# Fitting an antibody to a MerR-type helix-turn-helix domain

How do you grip a surface that mixes acids, bases and aromatic rings? Charged side chains give up water when they are covered, so a binder must offer them polar partners while fitting closely around their greasier neighbours. That is the problem posed by the MerR-type helix-turn-helix domain of the multidrug-efflux transporter 1 regulator from Bacillus subtilis.

Target sequence: YYSIGEVSKLANVSIKALRYYDKIDLFKPAYVDPDTSYRYYTDSQLIHLDLIKSLKYIGTPLEEMKKAQDL

Starting antibody variable domains: VH: EVQLVESGGGLVQPGGSLKLSCAASGFTFSNYLINWVRQAPGKGLEWVARILEKPEEYDTYYADSVKDRFTISRDDSKNTAYLQMNNLKTEDTAVYYCARIDPRTRVGMDYWGQGTLVTVSS VL: QTVVTQEPSLTVSPGGTVTLTCGSSTGAVTDGNYPNWVQQKPGQAPRGLIGSTNKRFSGTPARFSGSLLGGKAALTLSGVQPEDEAEYYCLLGEGYTRVFGGGTKLTVL

Computed backbone of the complex, before any changes:
């Protein structure tokens, strides 16, 4: 698992953006620690995050971005 | 000695507001997460809210029962956490505890305060 | 919404052994739920006993042990003492925080 800070560095996405993507159900952590609320992500999720960044760059609507993750 | 002392409880009418304080001592407050947990008279425990430490940008979390009515905050310079309670309802009547979590150990809430009573009644 | 279920009350003799259980409405309890146990004596604030299924907090007597048992979290007290008479709450992880069980009132008689 990667922490939110590690994902932020690896994917060049701010921690605030990652928290926002979680709140709007666009990109949710694989695991959350129930004592700290810390977010953790898998290696495979970094690939999905790259897809989200690409779709967002070309102006894809939120609902279409969510559908694309299911694939 | 680790201590957490809650204050600011009292009697309030429905629709009113109170602000609770949790004064901490005996540990480095800024390194710890702070939770509020409540216990209605004769009932079990219910988690209310959590505020993370400064490296986590003081991120906050709320139980659905209090979301949009309660606001948790902290002032690390005063070693104090707060719970602002607005639009209070009779079901909010409880003893309110604050408790700490060490994010480094991730074992859970180790120290709790003695609680402060909030009574919401006409 | 997840419901965490505990026995409402249990009785044990001093020196006896008792096991408290903690079930979830969403399915079997695993280490991924990070089961915690909290003790509350009458008129007192709660105190943490066990976290992460089986990790004793500082000051928790060795007679308290935690486990997973039959798809539930379990707290086992071996060699129960009169001062163990209390209410015991289970906490399970859900989303970003914890859900408390209803509590088990343990009577030592």
């Amino acid at each position: 698992y990667y922490s939110i800070g590690e994902v932020s560095k690896l994917a060049n996405v701010s921690i605030k953006a990652l928290r926002y993507y979680d709140k709007i159900d666009l990109f949710k952590p694989a695991y959350v620690d129930p004592d700290t609320s810390y977010r953790y992500y898998t290696d495979s999720q970094l690939i999905h995050l790259d897809l989200i960044k690409s779709l967002k760059y070309i102006g894809t609507p939120l609902e279409e971005m969510k559908k694309a993750q299911d694939l | 000695e680790v201590q957490l002392v809650e204050s600011g409880g009292g009697l309030v009418q429905p629709g009113g507001s109170l602000k609770l304080s949790c004064a901490a001592s005996g540990f480095t407050f800024s390194n710890y997460l702070i939770n509020w947990v409540r216990q209605a008279p004769g009932k079990g425990l219910e988690w209310v809210a959590r505020i993370l430490e400064k490296p986590e940008e003081y991120d906050t979390y709320y139980a659905d029962s209090v979301k949009d009515r309660f606001t948790i905050s902290r002032d690390d310079s005063k070693n104090t956490a707060y719970l602002q309670m607005n639009n209070l309802k009779t079901e909010d009547t409880a003893v309110y505890y604050c408790a700490r979590i060490d994010p480094r150990t991730r074992v859970g809430m180790d120290y709790w305060g003695q609680g402060t009573l909030v009574t919401v009644s006409s | 919404q997840t419901v965490v279920t505990q026995e409402p009350s249990l009785t044990v003799s001093p020196g006896g052994t008792v096991t408290l259980t903690c079930g979830s409405s969403t399915g079997a309890v695993t280490d991924g739920n990070y089961p915690n146990w909290v003790q509350q004596k009458p008129g007192q604030a709660p105190r943490g006993l066990i976290g992460s299924t089986n990790k004793r907090f500082s000051g928790t007597p060795a007679r308290f042990s935690g486990s997973l048992l039959g798809g539930k979290a379990a707290l086992t007290l071996s060699g129960v003492q009169p001062e163990d008479e209390a209410e015991y709450y289970c906490l399970l992880g859900e989303g970003y925080t914890r859900v408390f069980g209803g509590g088990t009132k343990l009577t030592v008689l």

Every structure and binding outcome here is a computed prediction, not a measurement. Numbering runs sequentially along each chain. Each trial mutates the running best, initially the starting design, which has no reliable predicted placement on the target.

## The third light-chain loop and the heavy-chain loops

Problem 1: Is light-chain arginine 98 to glutamine worth synthesizing for tighter binding? The arginine's partners are unknown.

Solution: Probably not; predicted binding looks unchanged. Removing this third-loop charge leaves the placement uncertain, and the mutation is set aside.

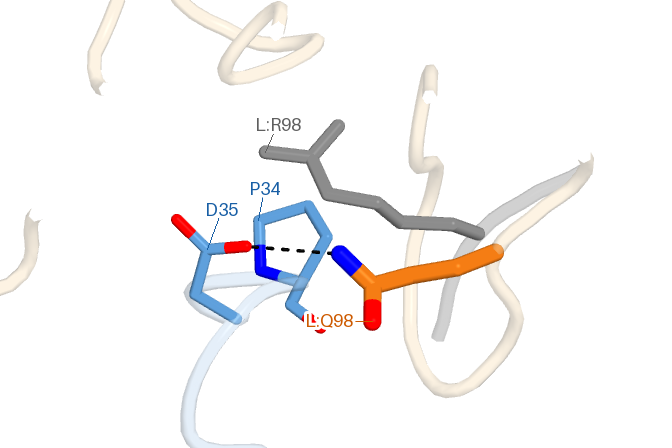
Light-chain arginine 98 (gray, old) to glutamine (orange, new), with target Pro34 and Asp35 in blue. Only one of the repeated predictions is pictured each time, with dashes for its possible hydrogen bonds; some don't hold up in repeat predictions, and the text doesn't count them.

Problem 2: Would heavy-chain glutamate 56 to isoleucine and glutamate 57 to tyrosine, with light-chain glycine 95 to leucine, leave binding unaffected?

Solution: No, predicted binding drops. The second heavy-chain loop loses two acids, but there are no dependable contacts to explain the result.

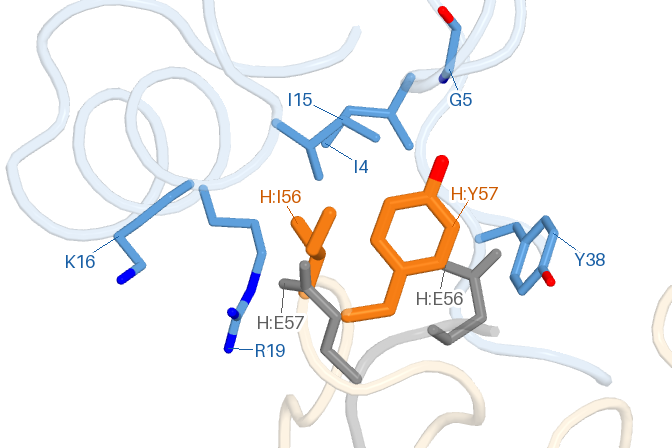
Heavy-chain glutamate 56 to isoleucine and glutamate 57 to tyrosine, with target Lys16, Arg19 and Tyr38.

Problem 3: What do heavy-chain glutamate 56 to methionine and glutamate 57 to tyrosine, with light-chain arginine 98 to asparagine, do to affinity?

Solution: They lower predicted affinity slightly. With these charges removed, the antibody still finds no definite seat.

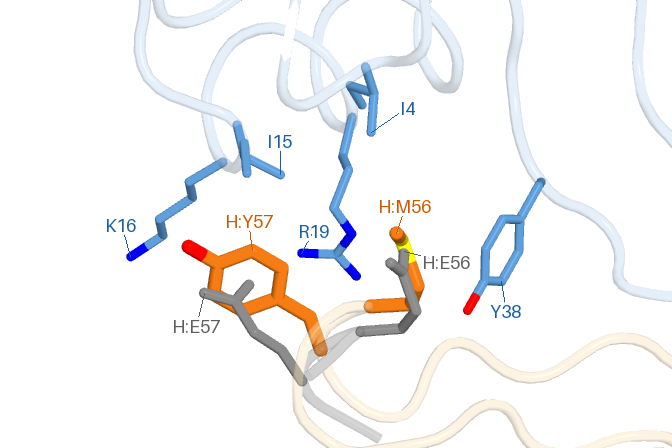
Heavy-chain glutamate 56 to methionine and glutamate 57 to tyrosine, with target Lys16, Arg19 and Tyr38.

Problem 4: Is it neutral to combine heavy-chain glutamate 56 to tyrosine and proline 103 to methionine with light-chain glutamate 94 to asparagine?

Solution: No, it is predicted to be detrimental. Losing proline might loosen the third heavy-chain loop, but the complex is too uncertain to tell.

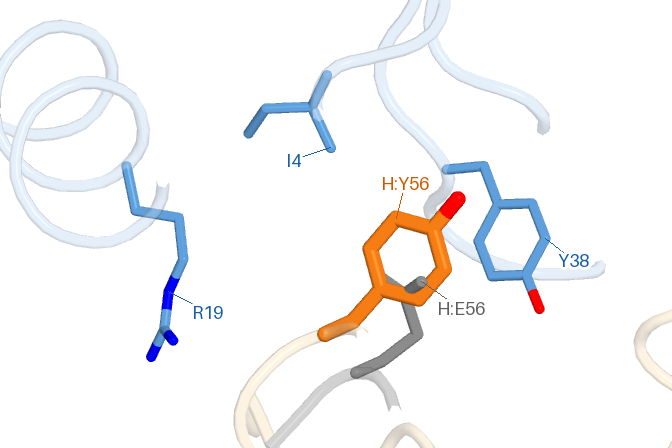
Heavy-chain glutamate 56 to tyrosine, with target Ile4, Arg19 and Tyr38.

Problem 5: What is the binding outcome of heavy-chain leucine 33 to serine, leucine 52 to tyrosine and arginine 106 to histidine, one in each binding loop?

Solution: A predicted reduction, again without a trustworthy structure to explain it.

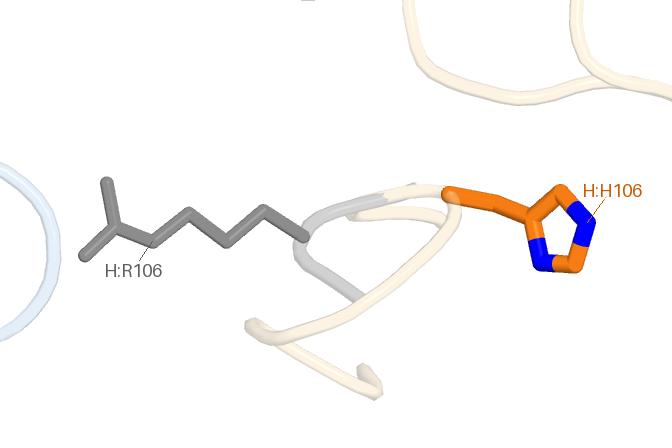
Heavy-chain arginine 106 to histidine, with the old binder overlaid on the new pose and no target residue drawn.

Problem 6: Is heavy-chain isoleucine 101 to threonine, in the third loop, worth making for tighter binding?

Solution: Probably not; the smaller, more polar side chain leaves predicted binding about the same and the placement unresolved. The starting design remains the running best.

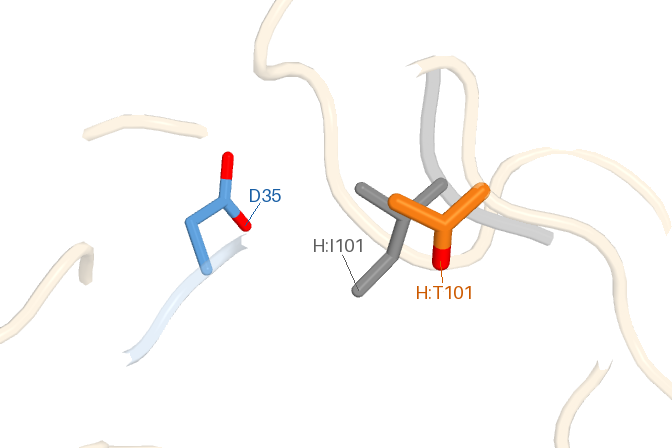
Heavy-chain isoleucine 101 to threonine, with target Asp35.

## Around the target's Pro34 loop

Problem 7: Would heavy-chain aspartate 59 to glutamine and valine 107 to glutamate, with light-chain tyrosine 34 to lysine, leave binding unaffected? None of the old residues has a known partner.

Solution: No, predicted binding rises greatly, and this becomes the running best. The antibody now has a defined position. Light-chain Lys34, in the first loop, rests against target Asp33 and Pro34 and forms salt bridges with Asp33 and Asp35. Heavy-chain Gln59 lies against target Arg19, while heavy-chain Glu107 only grazes target Asp35. A positive charge between two acids is a plausible anchor, although the mutations cannot be credited separately.

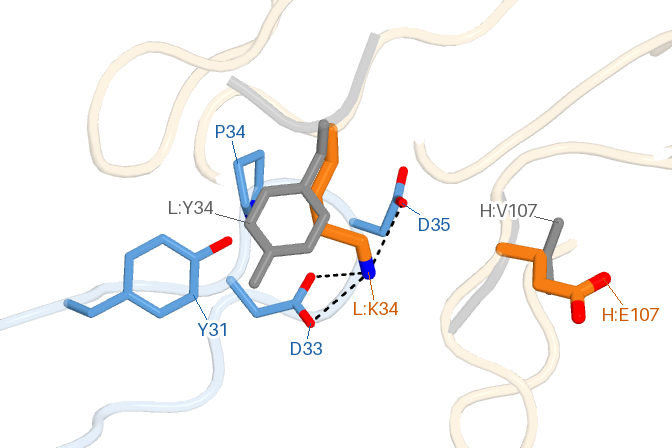
Light-chain tyrosine 34 to lysine and heavy-chain valine 107 to glutamate, with target Asp33, Pro34 and Asp35.

Problem 8: What does heavy-chain arginine 106 to phenylalanine do to affinity? The arginine lies against target Thr36 and hydrogen-bonds to Tyr40.

Solution: It lowers predicted affinity. The ring meets target Thr36 and Tyr38. Heavy-chain Glu56 and Tyr61 lose hydrogen bonds to target Arg19 and Arg39, respectively, although heavy-chain Gln59 gains bonds to both and heavy-chain Glu57 pairs with target Lys16. The rigid ring may be nudging the wider interface into a poorer fit.

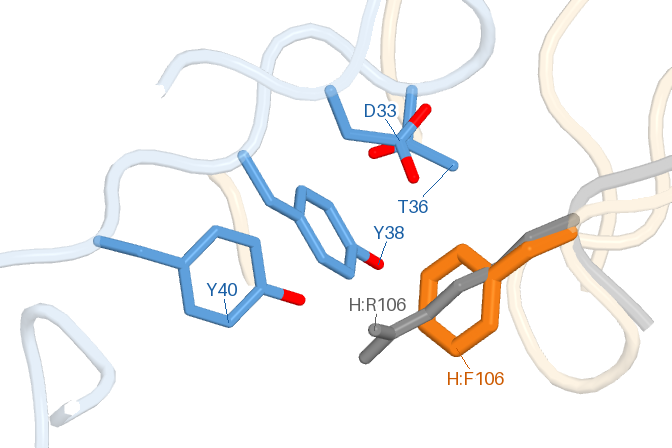
Heavy-chain arginine 106 to phenylalanine, with target Thr36, Tyr38 and Tyr40.

Problem 9: Is it neutral to combine heavy-chain leucine 33 to isoleucine with light-chain glutamate 94 to tyrosine and arginine 98 to glutamine? The leucine touches target Thr36, the glutamate has no lasting partner, and the arginine touches target Pro34 and forms a salt bridge with Asp35.

Solution: No, it is predicted to be slightly beneficial, and all three carry forward. Heavy-chain Ile33 still meets target Thr36, and light-chain Tyr94 brushes target Pro34. Light-chain Gln98 sits against that proline, hydrogen-bonding to its backbone and to target Asp35, which also gains a bond from light-chain Asn36. This network may suit the loop better than the salt bridge, though glutamine alone made no clear difference in the starting design.

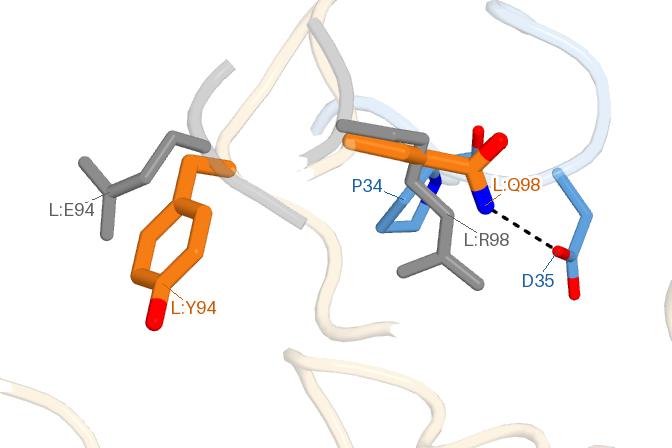
Light-chain arginine 98 to glutamine and glutamate 94 to tyrosine, with target Pro34 and Asp35.

Problem 10: What is the binding outcome of light-chain glycine 32 to methionine? The glycine's backbone hydrogen-bonds to target Tyr31.

Solution: No meaningful predicted shift, so glycine stays. Methionine keeps the bond and adds packing against target Tyr31. Gains and losses elsewhere, including heavy-chain Pro103 leaving target Tyr38, may cancel out.

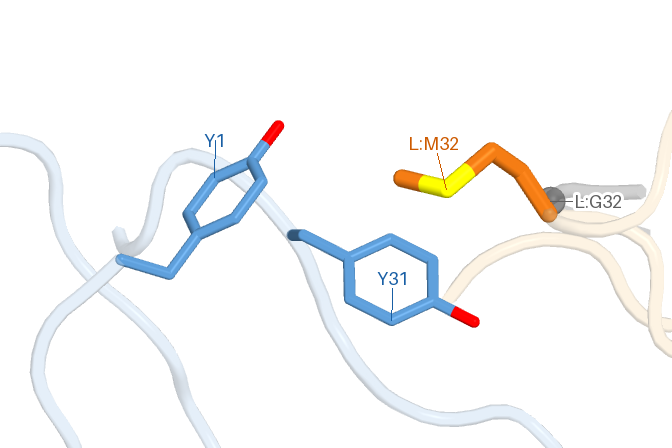
Light-chain glycine 32 to methionine, with target Tyr1 and Tyr31.

Problem 11: Is heavy-chain arginine 106 to glycine worth synthesizing for tighter binding? The arginine still contacts target Thr36 and hydrogen-bonds to Tyr40.

Solution: Likely yes; predicted binding improves slightly, giving a new running best. Glycine just skims target Asp35 and Thr36, and heavy-chain Leu52 regains contact with target Ser37. Since phenylalanine fares worse here, room or flexibility may matter more than the lost hydrogen bond.

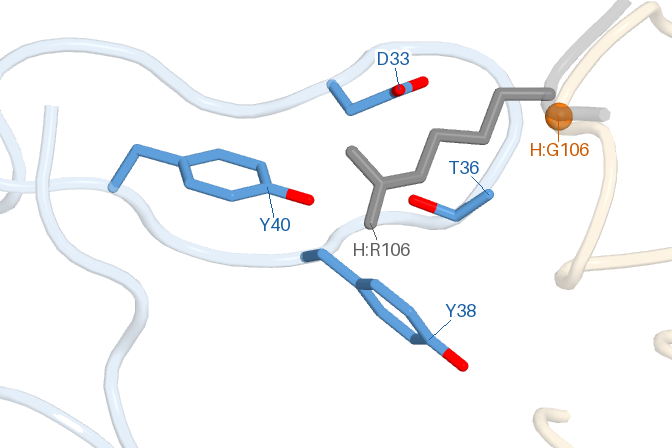
Heavy-chain arginine 106 to glycine, with target Thr36, Tyr38 and Tyr40.

## The second heavy-chain loop and the light-chain loops

Problem 12: Would heavy-chain arginine 50 to serine and glutamate 53 to valine, with light-chain tyrosine 94 to histidine, leave binding unaffected? The arginine hydrogen-bonds to target Ser37 and the backbone of Pro34 and Asp35. The glutamate bonds to target Tyr38, and the tyrosine brushes target Pro34.

Solution: No, predicted binding drops sharply, and the placement becomes uncertain. Serine probably cannot reach the arginine's partners, and valine's side chain cannot hydrogen-bond, but neither loss is tested alone.

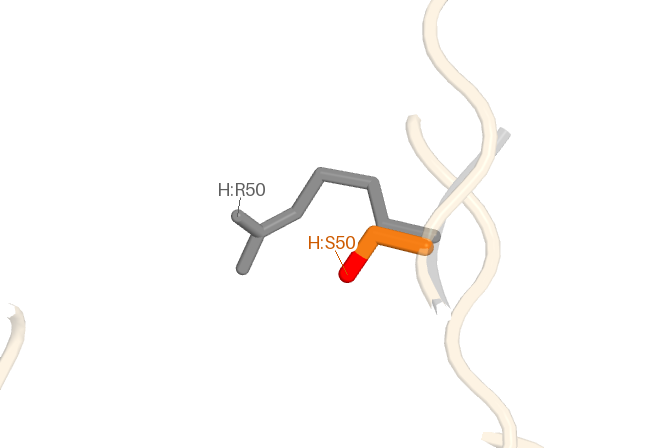
Heavy-chain arginine 50 to serine, with the old binder overlaid on the new pose and no target residue drawn.

Problem 13: What does heavy-chain glutamate 57 to glycine do to affinity? The glutamate forms a salt bridge with target Arg19.

Solution: It leaves predicted affinity about the same, and glutamate is retained. Glycine makes no consistent contact, and heavy-chain Pro103 leaves target Tyr38. The bridge may be dispensable because heavy-chain Glu56 pairs with the same arginine.

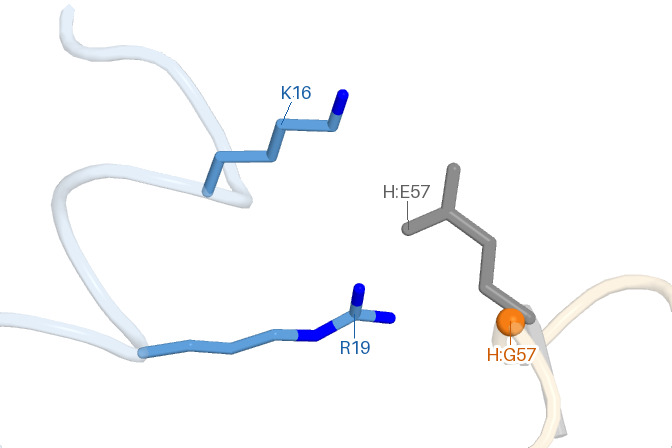
Heavy-chain glutamate 57 to glycine, with target Lys16 and Arg19.

Problem 14: Is it neutral to combine heavy-chain glutamate 57 to aspartate with light-chain lysine 34 to valine and glycine 95 to methionine? The glutamate pairs with target Arg19, the lysine bridges target Asp33 and Asp35, and the glycine skims target Val32 through Pro34.

Solution: No, it is predicted to be highly detrimental. Aspartate keeps its salt bridge, but valine retains only packing against target Pro34. Methionine meets target Pro29 and Val32, while light-chain Tyr96 trades its target Ser37 contact and Arg39 hydrogen bond for target Lys28. Both the missing positive charge and the redirected tyrosine are plausible causes.

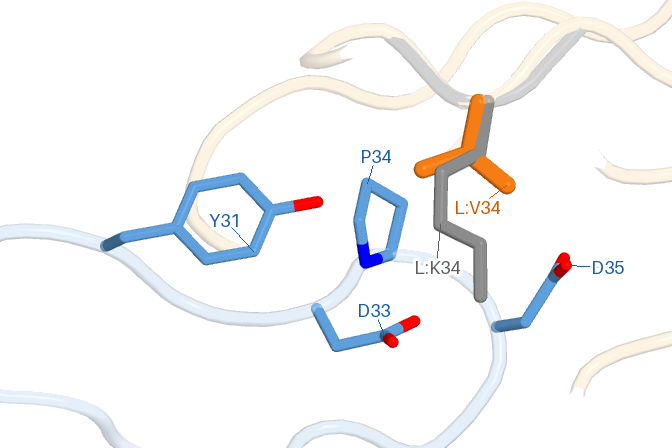
Light-chain lysine 34 to valine, with target Asp33, Pro34 and Asp35.

## The third loops of both chains

Problem 15: What is the binding outcome of heavy-chain isoleucine 101 to tyrosine with light-chain glycine 93 to tryptophan and tyrosine 96 to alanine? The isoleucine touches target Asp35, and the glycine grazes target Pro34. The light-chain tyrosine hydrogen-bonds to target Asp22 and Arg39 while lying across Val32, Ser37 and Arg39.

Solution: A large predicted reduction, with no credible placement remaining. The new rings may crowd the target loop, while alanine removes a well-connected side chain; these effects cannot be separated.

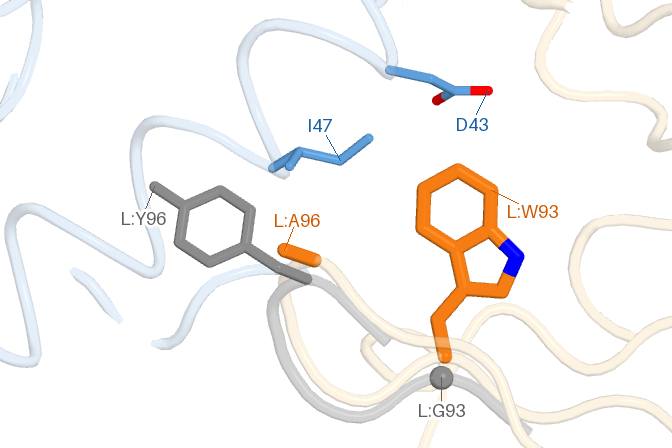
Light-chain tyrosine 96 to alanine and glycine 93 to tryptophan, with target Asp43 and Ile47 and the old binder overlaid on the new pose.

Problem 16: Is heavy-chain glycine 108 to arginine, with light-chain glycine 93 to methionine and glutamine 98 to isoleucine, worth making for tighter binding? The glycines lightly touch target Asp35 and Pro34, respectively, and the glutamine hydrogen-bonds to both.

Solution: No, it is predicted to bind far worse, and its position becomes unclear. Long side chains may not fit where the glycines sit, even a positive one beside an acid, and isoleucine cannot replace glutamine's side-chain bonds.

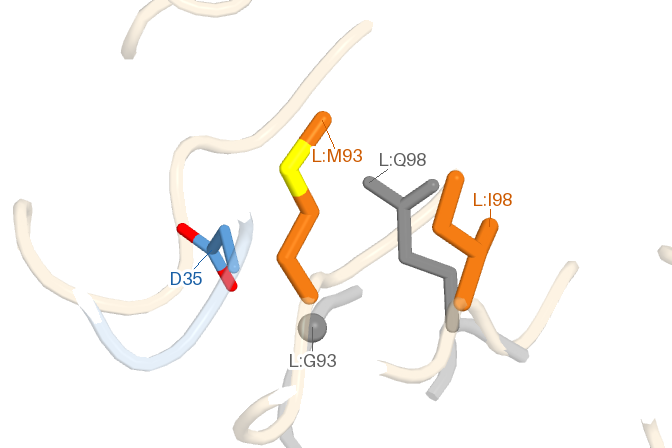
Light-chain glutamine 98 to isoleucine and glycine 93 to methionine, with target Asp35 and the old binder overlaid on the new pose.

Problem 17: Would heavy-chain glutamate 56 to glutamine and glutamate 107 to valine, with light-chain glutamine 98 to arginine, leave binding unaffected? Heavy-chain Glu56 pairs with target Arg19 and touches Tyr38, heavy-chain Glu107 grazes target Asp35, and light-chain Gln98 bonds to target Pro34 and Asp35.

Solution: No, predicted binding drops. Heavy-chain Gln56 keeps its packing but loses the salt bridge, and valine makes the same faint contact as its predecessor. Light-chain Arg98 replaces glutamine's hydrogen bonds with a salt bridge to target Asp35. Heavy-chain Arg50 loses hold of that aspartate, so the arginines may be competing, though no mutation is isolated.

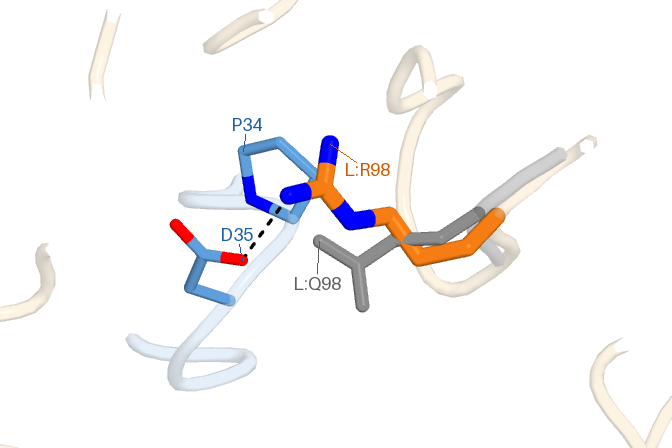
Light-chain glutamine 98 to arginine, with target Pro34 and Asp35.

## The whole interface

The overall best design comes from trial 11: VH: EVQLVESGGGLVQPGGSLKLSCAASGFTFSNYIINWVRQAPGKGLEWVARILEKPEEYQTYYADSVKDRFTISRDDSKNTAYLQMNNLKTEDTAVYYCARIDPRTGEGMDYWGQGTLVTVSS VL: QTVVTQEPSLTVSPGGTVTLTCGSSTGAVTDGNKPNWVQQKPGQAPRGLIGSTNKRFSGTPARFSGSLLGGKAALTLSGVQPEDEAEYYCLLGYGYTQVFGGGTKLTVL

It carries heavy-chain Ile33, Gln59, Gly106 and Glu107, and light-chain Lys34, Tyr94 and Gln98. Its predicted binding is far better than the start's, with moderate confidence in the interface.

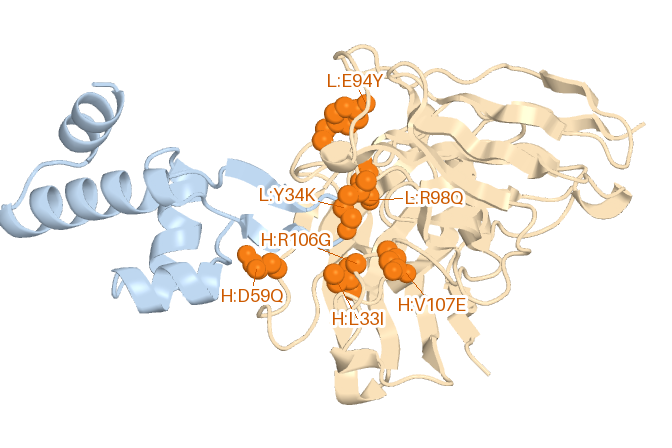
The final complex, with the target pale blue, the binder pale orange and side chains that differ from the start as orange spheres.

The predictions favor polar partners around target Asp33 through Ser37: a positive charge at light-chain 34, hydrogen-bonding amides at light-chain 36 and 98, and arginine's long reach at heavy-chain 50. Nearby, they favor light-chain Tyr96 spanning target Asp22 and Arg39, heavy-chain Glu53 bonding to target Tyr38, and heavy-chain Glu56 and Gln59 meeting target Arg19. These preferences are mostly inferred from contacts and combined mutations.

They also favor leaving room, with glycine at heavy-chain 106 and probably at heavy-chain 108 and light-chain 93 and 95. Heavy-chain 57 and light-chain 32 appear more forgiving. The changes to avoid are those that crowd the target's loop or replace its polar partners with hydrophobic side chains.